Engineer: The target is phosphate import ATP-binding protein PstB 2 from Listeria innocua serovar 6a: MLTKKPEINTILQTTPDPHSLPAAMATEDLHVYYGDNHAIKGVDLTFPENKVTALIGPSGCGKSTYLRALNRMNDEIDGCRMEGQILYDGININRKEVDLYNVRKEIGMVFQKPNPFTKSIYENVAFGLKRHGMKNKKEIMERVEKSLRRAALWDEVKDDLGKSALSLSGGQQQRLCIARAVAMQPKVLLLDEPASALDPISTSKIEDLINELKNKYTIIIVTHNMQQAARVSDYTSFFYLGEVVEFSGTSELFTNPQEKQTEDYISGNFG

The starting nanobody, numbered sequentially along its chain, is: EVQLVESGGGLVQAGGSLRLSCVASGISLKHNILAWYRQPPGNERDWVATIDGDYTDYADSVKGRFTVSRDNAKNTLYLQMNSLEPEDTATYYCWDQFTNIWGQGTLVTVSS

This is the structural model for those sequences.
């Protein structure tokens, strides 16, 4: 006869408060403007190390703008300016003297639309390594293979590394972009709707890949697919009109939201 | 809204030089990975050169003859082409990796 362990079951029902964990990144009072448009309105968030955090919300709510602020990709957009702090390992990287090439090496990004170079599969993965000074061809090849394996693409392309990346399917191109990002051995991966244009089989591969990658990386993913957020993330933040409405453990956010706007969005009563 | 516009193409004799320009609007080129490609008549588009900050890389066929650079103040990417050969005849395109946008191209013809 076994005595039950209700405390164990209670612990398994809740995810730790994200503020109680070491943070890989955080923002404090982050504002993003596109000319006169105030797209991100004073956002405070923390991203625990080696966890997956999902950013959800309706179209135009600011989640992709916020994601792109985290490695300062927004600096490339004319008229875009950012105020507040973007903390990476406790260091504010929203400063003019920061070396953006090193920031983007440490904080990798994968875009919604695959953007491989019009070059071979090999050259796509090797680009960043060469850019940052790696010259030994054997060492480069070892990293290319390791990166393609980590992106679950090696076995599909190992005999065709010299072929154009554009010959790959959309799902393969997206995994190639992931391989390119992980080849730099970043600490943080930013994924901007990585499966939105993919078929169900490719989507499943990307989700399985995210679950494997979180063991080595801190992952922040933007998705409009609430089921995807529920399947892959540990924490979820709900954005609305440039603000964070709610941020909590993913299970808690979807099963017991604390804000009416969150409840309405999840139940489909939003708008 | 984001546009890349190439210019500077034309007819040049073998051994001559040309400088191509690619002017960007809607984005800053400062931190982007940018490239030049070329499409010879009747052939597929080939990579020519890439620039990313201080890093440059070139196709073997143009190394030592072509130089890619940019002028951040003018938001312009350049390709300096020296010692031109008839095999360099092509339409030259600039490309921005961040936006995945191509320019319309500028034709370079190298005569014997």

Analyst: All structures and outcomes here are computed predictions, not measurements.

Engineer: If the binder carries H31N/I33L in CDR1, does binding get stronger?

Analyst: No, it is predicted to weaken greatly. The binder's His31 rests against the target's Glu76, Leu100 and Tyr101, and Ile33 against the target's Phe117 and Phe127. The variant cannot be placed reliably. Losing a ring or shifting a branch may spoil the fit, but the two effects cannot be separated.

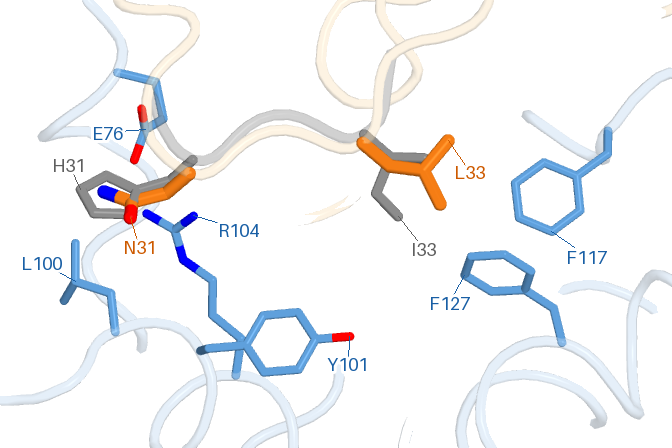
H31N/I33L, with old side chains gray, new ones orange and target residues blue, including Glu76, Tyr101, Phe117 and Phe127. Each close-up shows one of several predicted models, with close polar atoms joined by dashes; the discussion ignores those that don't recur across predictions.

Engineer: Is the interaction likely to be reinforced by D57Q/W95K?

Analyst: No, it is likely to be badly undermined, and no dependable pose emerges. Asp57 in CDR2 only grazes the target's Lys119, while Trp95 in CDR3 lies against the target's Phe117. Trading that aromatic contact for a charge is the likelier cause, though neither replacement appears alone.

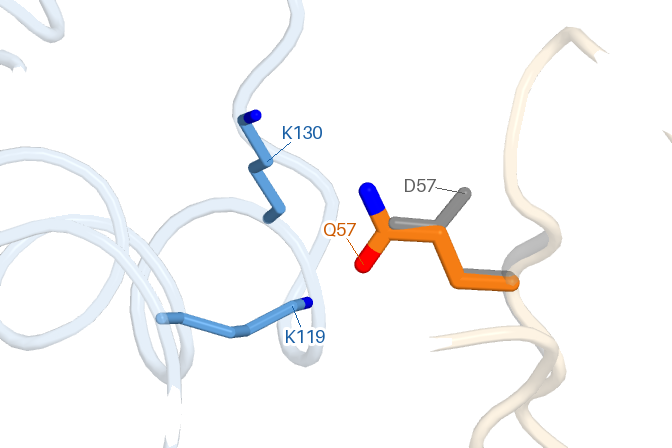
D57Q, overlaid on the earlier design's pose, with target residues Lys119 and Lys130.

Engineer: Tell me whether N32L in CDR1 improves affinity.

Analyst: Yes, predicted affinity improves greatly. The binder's Asn32 hardly reaches the target's Glu76, whereas Leu32 settles against it. Glutamate has a nonpolar stretch beneath its charged tip, which leucine may cover well. This becomes the running best.

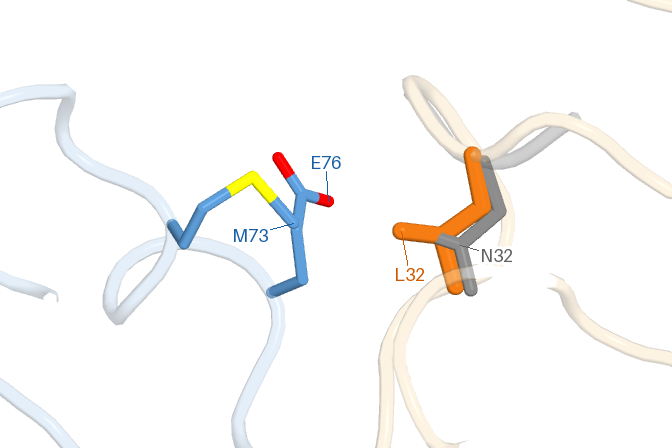
N32L with target residues Met73 and Glu76.

Engineer: If the running best carries G53V in CDR2, does it bind more strongly?

Analyst: No, modelled binding weakens. The binder's Gly53 hydrogen-bonds through its backbone to the target's Tyr101, and valine exchanges that bond for packing. The binder's Asp54 gains a salt bridge to target Arg131, but its Tyr55 loses contact with target Lys130. Adding a side chain may distort the loop.

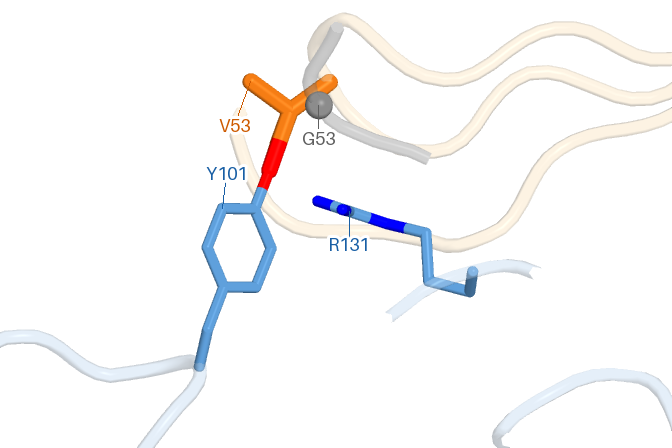
G53V with target residues Tyr101 and Arg131.

Engineer: Is D52M, also in CDR2, likely to reinforce the interaction?

Analyst: No, it is expected to undermine it severely. The binder's Asp52 holds the target's Arg131 through a salt bridge and a backbone hydrogen bond. Methionine touches target Tyr101, Phe127 and Arg131 but makes neither bond. Charge pairing apparently matters more than that packing, even with a backbone hydrogen bond gained between binder Ile27 and target Asp78.

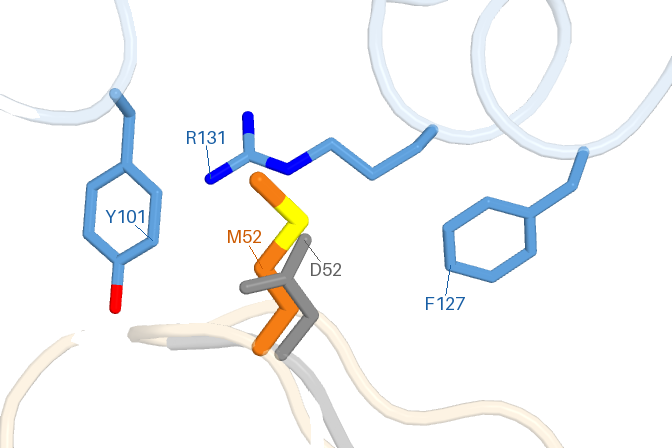
D52M with target residues Tyr101, Phe127 and Arg131.

Engineer: Does F98N in CDR3 improve affinity?

Analyst: No, computed affinity drops. The binder's Phe98 spans the target's Met73, Glu76, Ile77 and Phe111, while asparagine keeps only Met73. A small polar amide seems a poor match for this mostly hydrophobic patch.

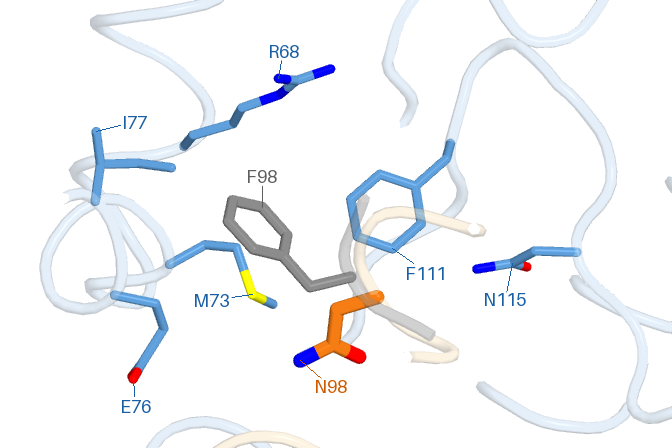
F98N with target residues including Met73, Glu76, Ile77 and Phe111.

Engineer: With I27N in CDR1, does binding get stronger?

Analyst: No, it is predicted to become much weaker. The binder's Ile27 leans on the target's Glu76, whereas asparagine only skims Glu76, Ile77 and Asp78. Isoleucine's hydrophobic bulk may help hold CDR1 in shape against that stretch.

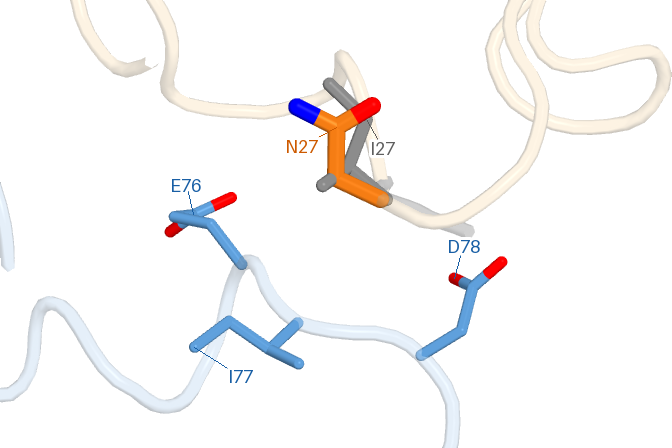
I27N with target residues Glu76, Ile77 and Asp78.

Engineer: Is the interaction likely to be reinforced by Y55I in CDR2?

Analyst: No, it is likely to be greatly undermined. The binder's Tyr55 lies across the target's Phe127, Lys130 and Arg131, and with isoleucine there is no trustworthy placement. A flat ring can rest along lysine and arginine side chains in a way that a shorter, branched group probably cannot.

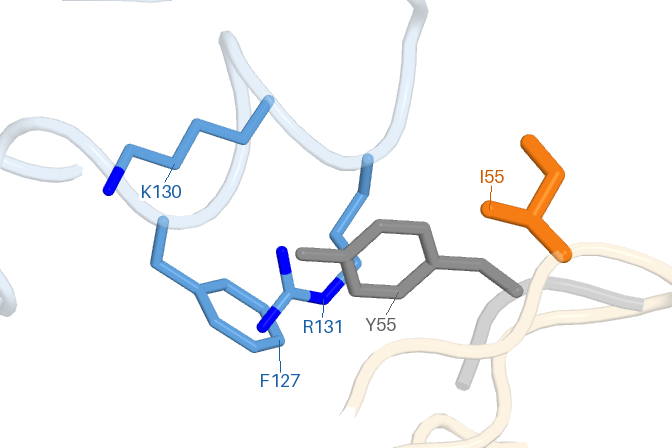
Y55I with target residues Phe127, Lys130 and Arg131.

Engineer: Tell me whether Y55E improves affinity.

Analyst: No, predicted affinity falls steeply, and the pose is again uncertain. Glutamate could in principle pair with the target's Lys130 or Arg131, but it gives up the ring that covers them. Both rounds at this position suggest that neither hydrophobicity nor opposite charge alone substitutes for tyrosine.

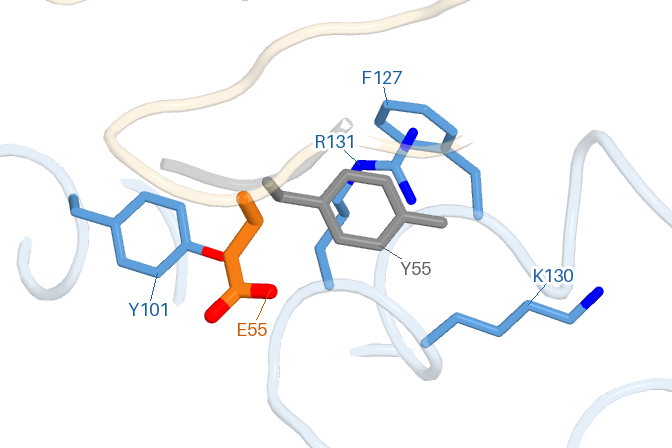
Y55E with target residues Tyr101, Phe127, Lys130 and Arg131.

Engineer: If the binder carries G53I, does binding strengthen?

Analyst: No, modelled binding weakens sharply. The backbone hydrogen bond to the target's Tyr101 disappears, and isoleucine merely brushes Tyr101 and Arg131. The binder's His31 also loses Tyr101, although its Asp54 again pairs with Arg131. Together with the valine result, this suggests little room for a branched side chain, with the larger one costing more.

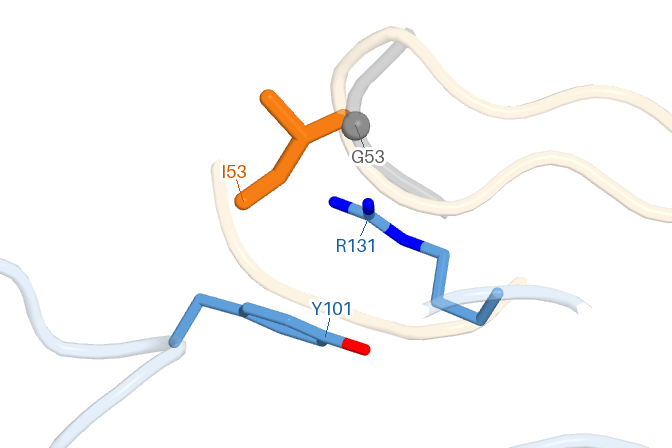
G53I with target residues Tyr101 and Arg131.

Engineer: Is Q97F/N100S in CDR3 likely to reinforce the interaction?

Analyst: Yes, it is predicted to be reinforced. Like Gln97, the binder's Phe97 contacts target Phe117 and hydrogen-bonds through its backbone to target Asn115, but it adds packing against the target's Phe111, Asn115 and Arg180. The binder's Asn100 touches Asn115 and hydrogen-bonds to the backbone of target Pro114, whereas Ser100 just grazes Asn115. Binder Tyr55 also slips off target Phe127. The new ring plausibly outweighs these losses, but the gain belongs to the pair, and both join N32L in the running best.

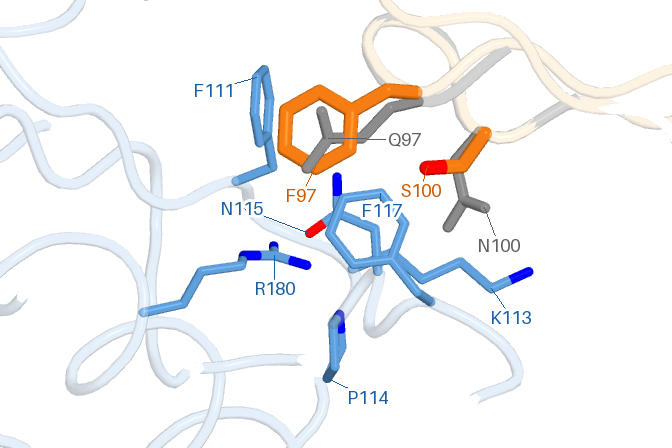
Q97F/N100S with target residues including Phe111, Pro114, Asn115, Phe117 and Arg180.

Engineer: Does G26E in CDR1 improve affinity?

Analyst: No, predicted affinity drops. The backbone of the binder's Gly26 hydrogen-bonds to the target's Asp78, while glutamate makes only glancing contact with Ile77 and Asp78. Glycine's flexibility may permit the close approach, and a negative charge is probably unwelcome beside aspartate.

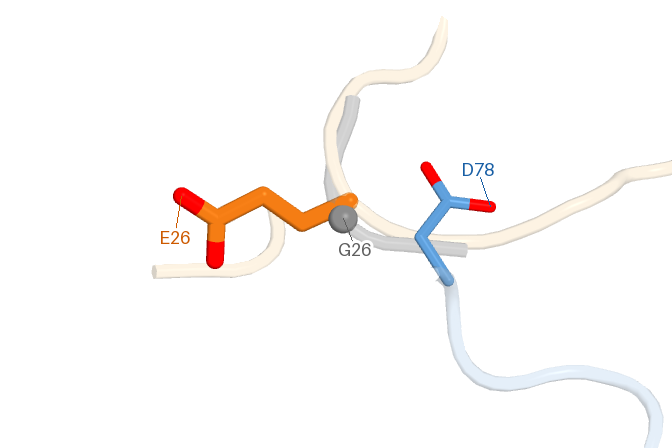
G26E with target residue Asp78.

Engineer: If CDR1 carries K30R/L32I, does binding get stronger?

Analyst: No, it is expected to weaken. At binder position 30, lysine and arginine alike scarcely reach target Tyr101, and at 32, both leucine and isoleucine sit against target Glu76. The binder's His31 loses Glu76, while its Tyr55 regains target Phe127. These contacts do not clearly explain the decline or single out either replacement.

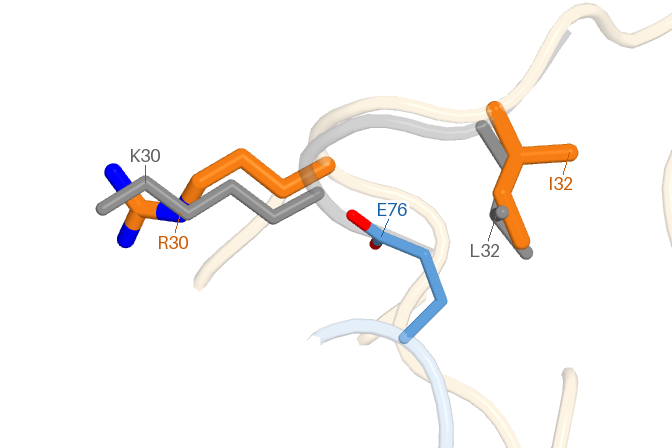
K30R/L32I with target residue Glu76.

Engineer: Is the interaction likely to be reinforced by S28E in CDR1?

Analyst: No, it is likely to be heavily undermined. The binder's Ser28 nestles against the target's Glu76, their backbones hydrogen-bonded. Glutamate keeps the bond but loses the packing and brings its charge close to the target's Asp78, so repulsion is a plausible cause.

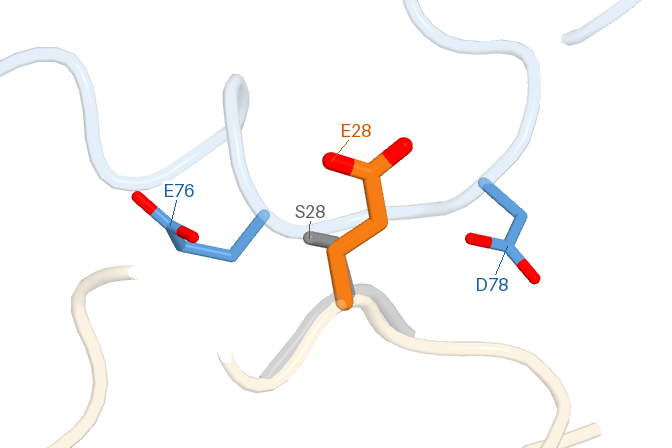
S28E with target residues Glu76 and Asp78.

Engineer: Tell me whether S100K in CDR3 improves affinity.

Analyst: No, computed affinity drops sharply, and the variant has no reliable pose. The binder's Ser100 only brushes target Asn115, so losing that contact explains little. Lysine is longer than serine or asparagine and is positively charged, so crowding or repulsion from the target's Arg180 is possible.

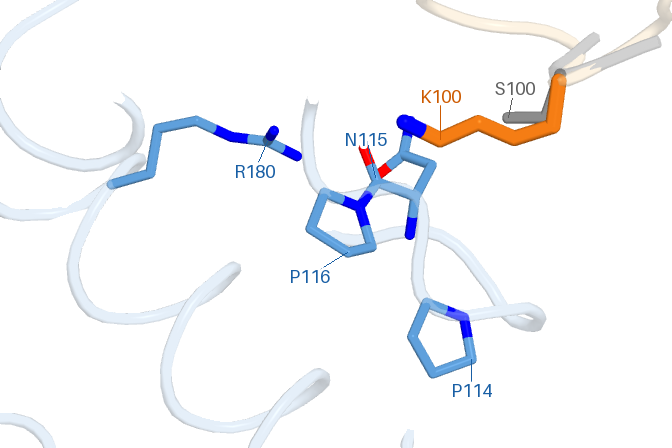
S100K, overlaid on the earlier design's pose, with target residues Pro114, Asn115, Pro116 and Arg180.

Engineer: Which design is best overall?

Analyst: The one carrying N32L/Q97F/N100S. It is predicted to bind far better than the starting design, with moderate confidence in its modelled interface. Its sequence is: EVQLVESGGGLVQAGGSLRLSCVASGISLKHLILAWYRQPPGNERDWVATIDGDYTDYADSVKGRFTVSRDNAKNTLYLQMNSLEPEDTATYYCWDFFTSIWGQGTLVTVSS

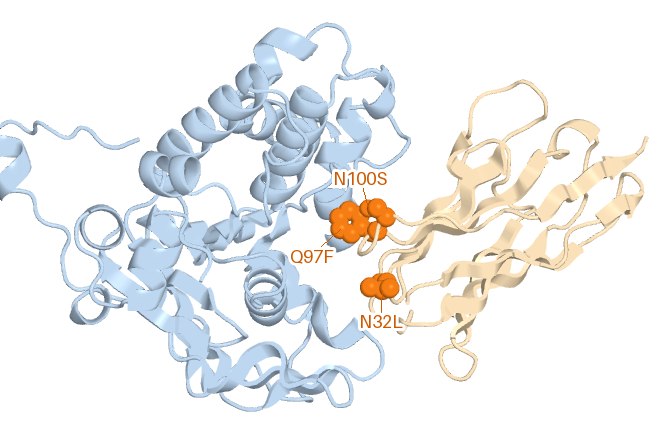
The whole final complex, with the target pale blue, the binder pale orange and the side chains changed by N32L/Q97F/N100S as orange spheres.

Engineer: What does this target want from a binder?

Analyst: Along the target's Glu76 to Asp78, the predictions favor a CDR1 with small residues making backbone hydrogen bonds, Gly26 and Ser28, and hydrophobic ones supplying packing, Ile27 and Leu32. In CDR2 they favor an acidic Asp52 for target Arg131, a compact Gly53 beside target Tyr101, and an aromatic Tyr55 across target Lys130 and Arg131. In CDR3 they favor aromatic rings at 95, 97 and 98 over the target's Met73, Phe111 and Phe117, though only position 98 is changed alone.

The binder's His31 and Ile33 also contribute contacts, but are replaced only together. Its framework residues Tyr37 and Trp47 meet target Thr118 and Lys119, and its Thr50 meets target Phe127, with no alternatives explored.

The predictions argue against negative charge at binder positions 26 and 28, branched side chains at 53, lysine at 100, asparagine at 27 or 98, and giving up the charge at 52 or the ring at 55.